Nanobody mutations against adenosylcobinamide kinase

The target is adenosylcobinamide kinase: MLVLITGGARSGKSGFAEAYAAELSDTGYYIATSQALDEEMEERIALHRTKRELDQSIFWHTVEEPVALADALQTLDRGVKATGPQVVLVDCLTLWLTNVLLSEEEPEWDKAARHRAAQRAEEAIHGLIESLLKIRHHHVLLVTNEVGSGIVPEYPLGRLYRDLAGIMNRRLAAVCQEVYLVTAGIPVELKRLQKELAAGGTKLAGETAQEHPGPELPSSSQEKGRR

The starting nanobody, numbered sequentially along its chain: DVQLVESGGGLVQPGGSLRLSCAASGFTFSDYDMGWFRQAPGKEREFIGAIYAYNGFTHYAISERGRFTISRDNSKNTLYLQMNSLRPEDTAVYYCAAGREATLLPISREVYDYWGQGTLVTVSS

A model of the two together, with the target as the first chain:
Amino acid sequence: MLVLITGGARSGKSGFAEAYAAELSDTGYYIATSQALDEEMEERIALHRTKRELDQSIFWHTVEEPVALADALQTLDRGVKATGPQVVLVDCLTLWLTNVLLSEEEPEWDKAARHRAAQRAEEAIHGLIESLLKIRHHHVLLVTNEVGSGIVPEYPLGRLYRDLAGIMNRRLAAVCQEVYLVTAGIPVELKRLQKELAAGGTKLAGETAQEHPGPELPSSSQEKGRR
Amino acid sequence: DVQLVESGGGLVQPGGSLRLSCAASGFTFSDYDMGWFRQAPGKEREFIGAIYAYNGFTHYAISERGRFTISRDNSKNTLYLQMNSLRPEDTAVYYCAAGREATLLPISREVYDYWGQGTLVTVSS
Repeated sequence: MLVLITGGARSGKSGFAEAYAAELSDTGYYIATSQALDEEMEERIALHRTKRELDQSIFWHTVEEPVALADALQTLDRGVKATGPQVVLVDCLTLWLTNVLLSEEEPEWDKAARHRAAQRAEEAIHGLIESLLKIRHHHVLLVTNEVGSGIVPEYPLGRLYRDLAGIMNRRLAAVCQEVYLVTAGIPVELKRLQKELAAGGTKLAGETAQEHPGPELPSSSQEKGRR
Repeated sequence: DVQLVESGGGLVQPGGSLRLSCAASGFTFSDYDMGWFRQAPGKEREFIGAIYAYNGFTHYAISERGRFTISRDNSKNTLYLQMNSLRPEDTAVYYCAAGREATLLPISREVYDYWGQGTLVTVSS
């Protein structure tokens, strides 16, 4: 099962992801996309185990992988000997994308450099999705930041990042069975909500057959491909 | 009323070590991503590394991996840079910076809202 977990920096999404992992398994892999874990991060992992003494706790095997995430996932999936699926928590895809974009040193971030970085990132996102679809022995929880609809960055590399993050999150949401938005410590599963709203809309079907043309909702009638 | 004050710079011999500090005031330190930059004489300011507010994760310039370590202490509102195996080309003014979403693209100066005045590090034989 593939699960995408998104939210703001202080939304509680990491706490939710760990609680969800504990519901799925007694053991798991924690993939940190940091280039180095500091002592504070190692202490925070230990504290999460301690703070769960009232709830079911999970034993984490920490894996540091800032860039080669698809390979790390396949390696873990091939190594499974357990009687049931285990869980992998990836924390986080936002930093992973940064690491991929910046994985080659560029003397200048001109148009050619940005094009090379975009190709790297698109290939890495494609490879990640292919790897996720081949996972057979793990539940995979993917943590990312909510990419807001805020001000468009004034500089080209910032715009490239925002575009790639949007593409990544949309493609991951399409292949994940569950998508959570965590806000103010409250997780909302978006795919189930989407289904419920669509089902609720059908309750008016017996009355709409003749419905007057009414003003069309302009934005909702745009079925053309995105140009 | 926002201040970032770097300290701990000075003269050090090649191969030596130095720990820089950045004391922050006038904002909620735990909400900000933090970065270290440096500027050698006659050069542009260059990125060293950054640390996230969200999870304490770090990102380092490729050239600085393995020599420098960034850490933060939210109880003291202080950012640190541990520098090891120092070389003459590390001679520069070192700046700390703060931004709310700086770690999306930590190499870009535009993502940082606040800057310190810098501390000089000289590495000489």

Every structure and outcome here is a computer prediction, with nothing measured in a lab.

Q: What does Ser108Leu, in the binder's CDR3 loop, do to the starting design?

A: It brings a large predicted gain and becomes the running best. Both side chains rest against target Tyr155, but leucine offers the aromatic ring more nonpolar surface, which probably helps. Elsewhere, binder Asn55 gains a hydrogen bond to target Asp91, and binder Tyr54 loses contact with target Lys13.

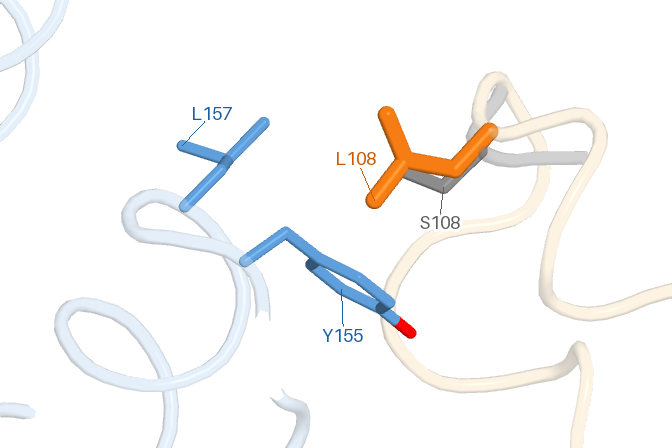
Ser108Leu beside target Tyr155 and Leu157, with the old side chain gray, the new one orange and target residues blue. Here and below, any dashes link polar atoms that lie close in one sampled model; the text goes by what most predictions agree on, which may be fewer bonds.

Q: Next door in CDR3, how does Ile107Leu fare?

A: The mutant ranks lower, so isoleucine stays. Isoleucine touches target Leu102 and Trp109, whereas leucine reaches only Leu102. The two are equal in size but branch at different carbons, which suggests that shape matters here.

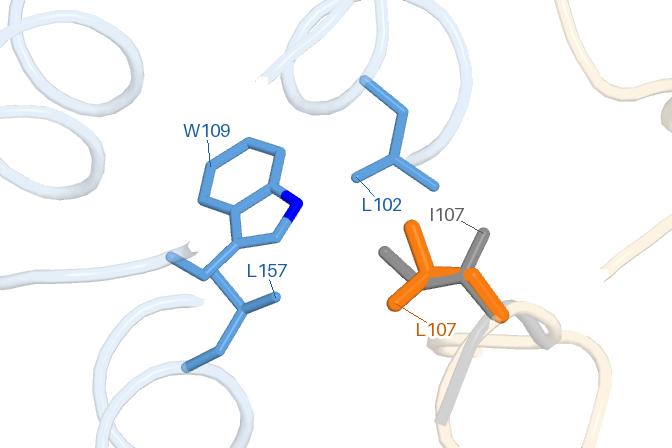
Ile107Leu with target Leu102, Trp109 and Leu157.

Q: What happens when Asn55Val and Gly56Gln are made together in CDR2?

A: The result is a large predicted loss, and neither is kept. Asn55 hydrogen-bonds to target Asp91 in the running best, and Gly56 grazes target Met41 and Arg44. The mutant cannot be placed reliably on the target, so its contacts are unknown. Valine's side chain cannot make that bond and glutamine may crowd the loop, but either mutation could be responsible.

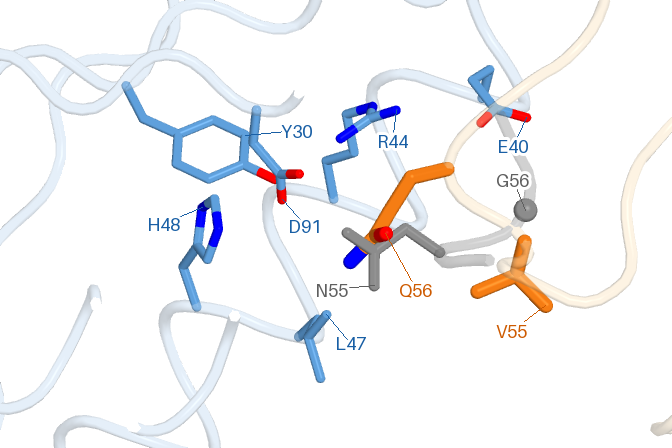
Asn55Val and Gly56Gln amid target residues including Tyr30, Arg44 and Asp91.

Q: And the CDR3 pair Thr103Leu and Leu104Tyr?

A: This mutant ranks higher and takes over as the running best. Thr103 only brushes target Leu95 and Thr98, while leucine settles against Thr94 and Leu95 and bonds to Thr98 through its backbone. At binder position 104, tyrosine preserves the backbone hydrogen bond to target Thr98 and the contact with Tyr161, and adds Thr94. Binder Phe57 also picks up target Tyr30. The larger side chains plausibly cover this helical surface better, though the credit belongs to the pair.

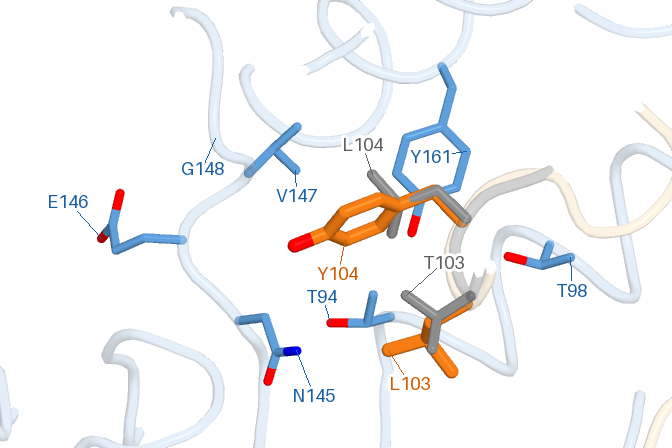
Thr103Leu and Leu104Tyr with target residues including Thr94, Thr98 and Tyr161.

Q: Suppose Tyr54Met in CDR2 is combined with Glu110Val in CDR3. Where does that rank?

A: Far lower, leaving the running best unchanged. Tyr54 hydrogen-bonds to target Ser14 and Asp91 and lies against Asp91 and Cys92, while binder Glu110 leans on target Tyr155. No dependable arrangement emerges for the mutant. Methionine lacks tyrosine's ring and hydroxyl, a likely cost, but its effect cannot be separated from that of Glu110Val.

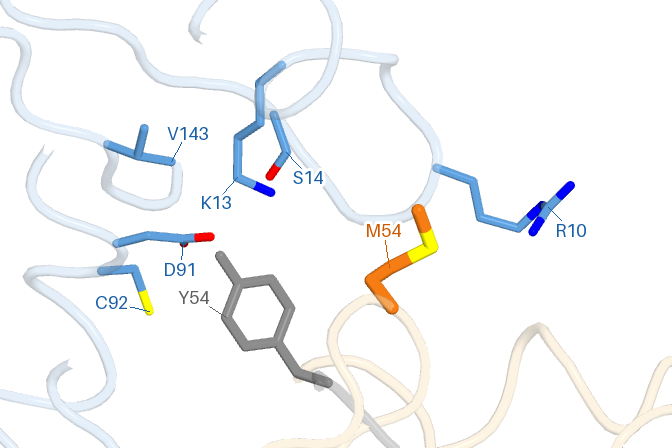
Tyr54Met with target residues including Ser14, Asp91 and Cys92.

Q: What comes of Asn55Gly alone, in CDR2?

A: A predicted loss, so asparagine remains. In the running best, its amide hydrogen-bonds to target Tyr30, Asp91 and Arg226. Glycine has no side chain to do this and merely skims target Ile45, so the missing polar contacts probably explain the drop.

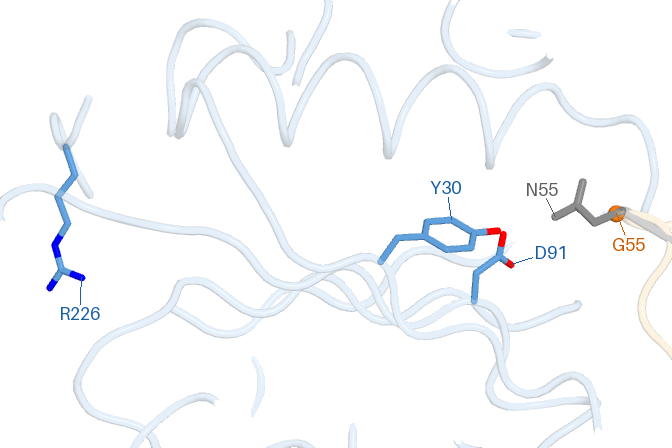
Asn55Gly with target Tyr30, Asp91 and Arg226.

Q: Tyr52Phe takes a hydroxyl off a CDR2 ring. What is the effect?

A: It gives a predicted gain and is carried forward. Either ring sits against target Leu95, and binder Asn55 and Phe57 both lose their contacts with target Tyr30. A less polar ring may suit a leucine neighbour, but the contacts themselves do not explain the improvement.

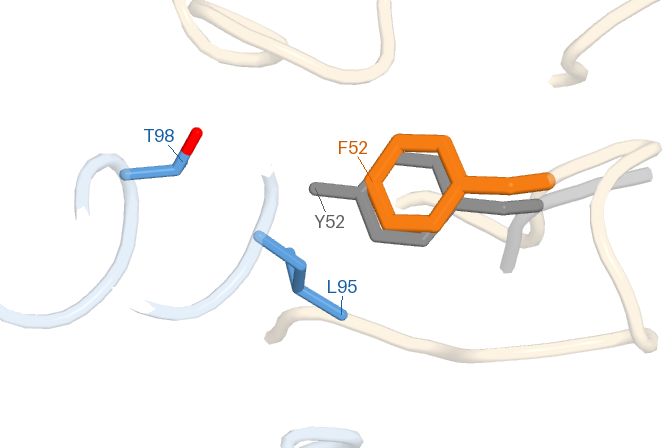
Tyr52Phe with target Leu95 and Thr98.

Q: Further along CDR2, how does Phe57Ile compare?

A: It ranks far lower and is set aside. Phenylalanine lies across target Ala32, Ser34, Asp91 and Leu95, and with isoleucine the binder's placement becomes uncertain. A shorter, branched side chain presumably cannot span those residues as the flat ring does.

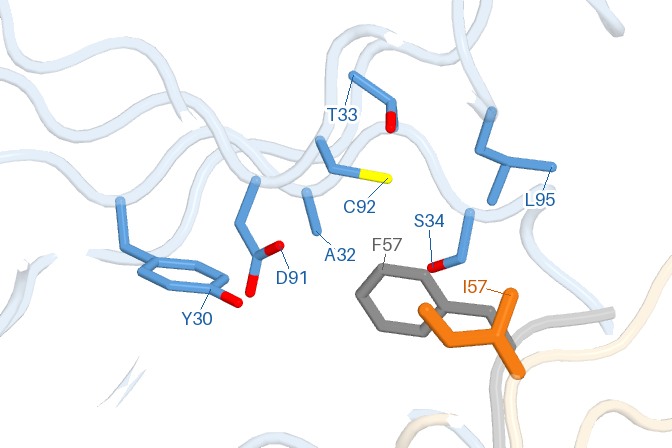
Phe57Ile with target residues including Ala32, Ser34, Asp91 and Leu95.

Q: What if Ile107Phe puts a ring into CDR3?

A: The predicted loss is large, and Ile107 is retained. Phenylalanine keeps target Leu102 and Trp109 and adds Leu157, while binder Phe57 gains target Met41. These contacts do not account for the loss. The ring may fit awkwardly, since touching more residues need not mean fitting them better.

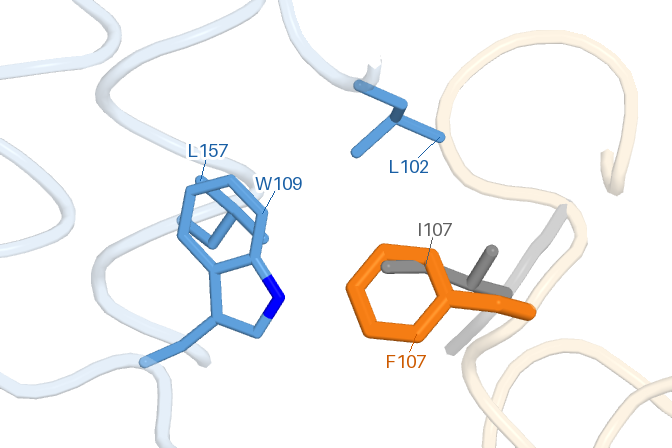
Ile107Phe with target Leu102, Trp109 and Leu157.

Q: How does the design respond to Phe57Pro in CDR2?

A: With a large predicted loss, so the running best stands. The ring that meets target Ala32, Ser34, Asp91 and Leu95 is gone, and the modelled complex is too uncertain to interpret. Proline also constrains the backbone, but the similar result with isoleucine points to the missing ring as a shared cause.

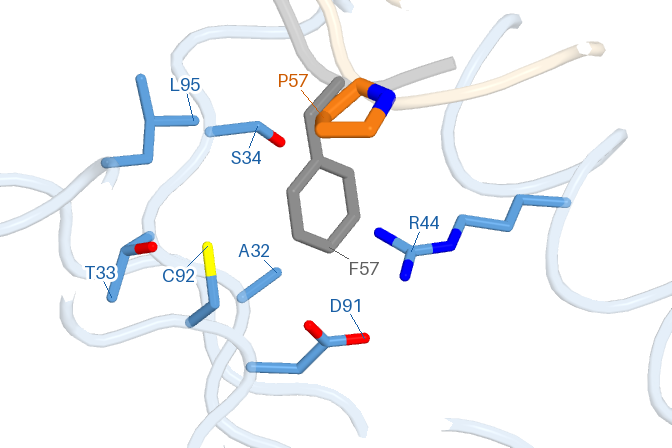
Phe57Pro with target residues including Ala32, Ser34, Asp91 and Leu95.

Q: Where do Tyr54Gln in CDR2 and Leu105Tyr in CDR3 together leave the design?

A: It ranks far lower, and both mutations are dropped. In the running best, Tyr54 hydrogen-bonds to target Ser14 and Asp91 and nestles against Asp91, Cys92 and Asn145, while binder Leu105 meets target Leu157 and Tyr161. The mutant has no trustworthy placement. Glutamine may lack tyrosine's reach, or the new ring at 105 may be too bulky, and this pair cannot tell us which.

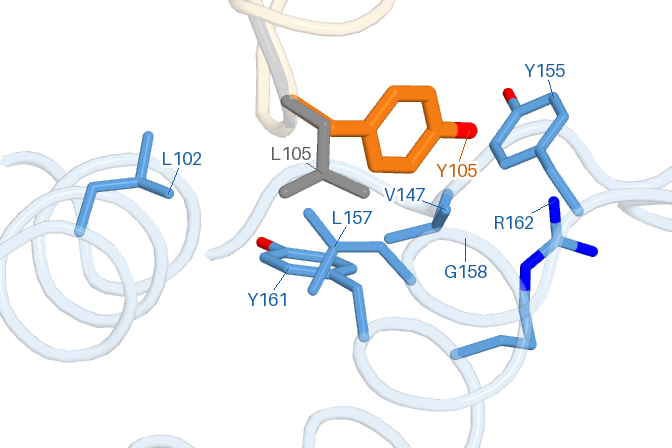
Leu105Tyr laid onto the earlier design's pose, with target residues including Tyr155, Leu157 and Tyr161.

Q: What about Ile107Tyr, which gives this CDR3 position a ring and a hydroxyl?

A: It produces a large predicted loss and is not kept. Tyrosine holds on to target Leu102 and Trp109, adds Leu157 and hydrogen-bonds to Trp109, while binder Tyr54 loses its bond to target Ser14. Taken with leucine and phenylalanine, this suggests that the site prefers isoleucine's compact shape, branched close to the backbone.

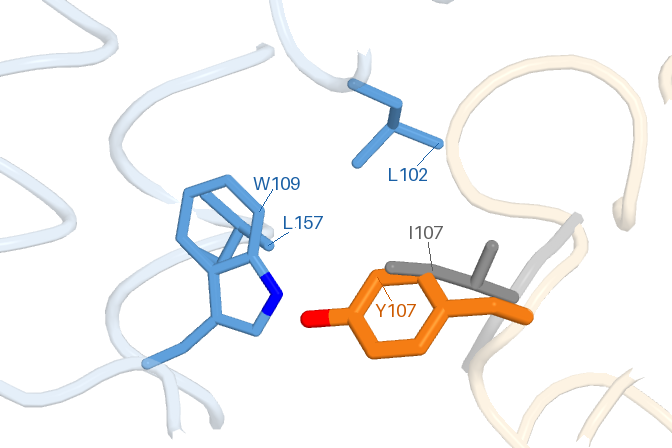
Ile107Tyr with target Leu102, Trp109 and Leu157.

Q: Asn55Asp exchanges an amide for an acid in CDR2. How does it rank?

A: Far lower, and Asn55 stays. Asparagine can donate a hydrogen bond to target Asp91, whereas aspartate would bring one negative charge up to another. Repulsion could explain why this costs more than glycine does, though the mutant yields no reliable structure to check.

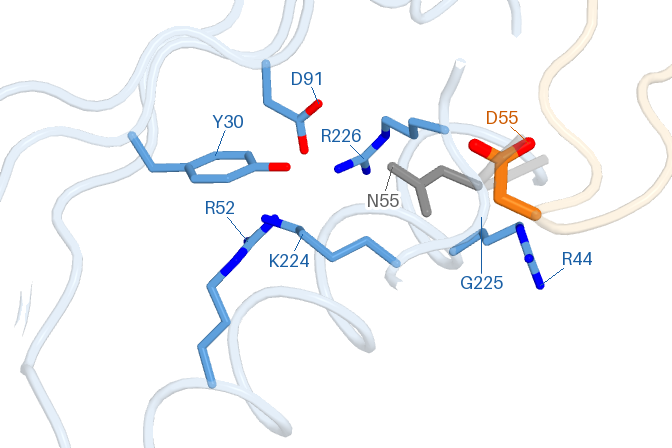
Asn55Asp with target residues including Tyr30, Asp91 and Arg226.

Q: Over in CDR1, what does Asp31Ser do?

A: The ranking is essentially unchanged, and the running best keeps Asp31. Its salt bridge with target Arg10 gives way to a glancing touch from serine. Meanwhile, binder Tyr104 gains target Ile151, and binder Pro106 gains target Leu102. Either the bridge contributes little or those contacts offset its loss.

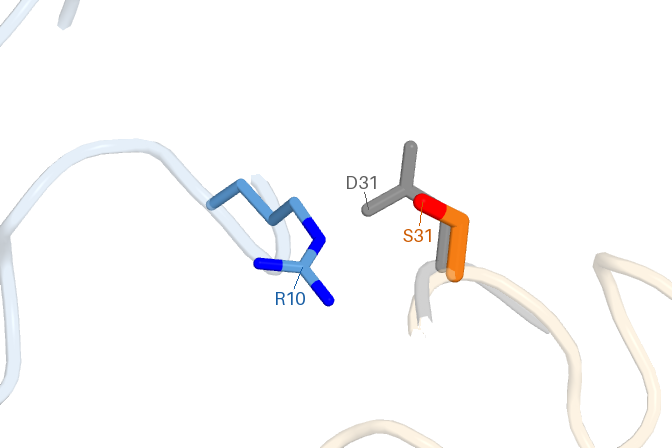
Asp31Ser with target Arg10.

The best design overall carries Tyr52Phe, Thr103Leu, Leu104Tyr and Ser108Leu. It ranks far higher than the start, and its interface is predicted with confidence.

Its sequence is: DVQLVESGGGLVQPGGSLRLSCAASGFTFSDYDMGWFRQAPGKEREFIGAIFAYNGFTHYAISERGRFTISRDNSKNTLYLQMNSLRPEDTAVYYCAAGREALYLPILREVYDYWGQGTLVTVSS

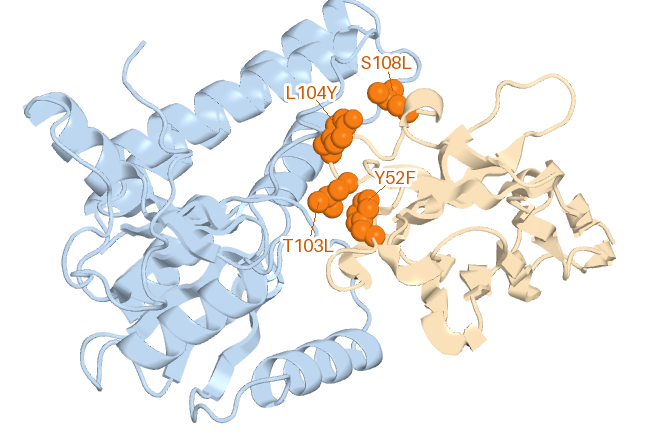
The final complex, with the target pale blue, the binder pale orange and the side chains that differ from the start as orange spheres.

For this target, the predictions favor a CDR2 that combines rings with well-placed hydrogen bonds. Binder Phe52 and Phe57 meet target Leu95, and a neutral amide at binder position 55 bonds to target Asp91. Binder Tyr54 bonds to target Ser14 and Asp91 and appears worth keeping, though it is changed only in pairs. Binder Thr58, His59 and Tyr60 add hydrogen bonds to target Ser34, Gln35 and Asn99, but go untested.

In CDR3, the predictions favor fitted, largely nonpolar side chains: leucine at 108 against target Tyr155 and Leu157, the Leu103 and Tyr104 pair along the target's helices, and isoleucine at 107 against target Leu102 and Trp109. The salt bridge from binder Asp31 looks dispensable. The changes to avoid are removing the ring at 57, putting glycine or a negative charge at 55, and replacing Ile107 with leucine or, especially, an aromatic residue.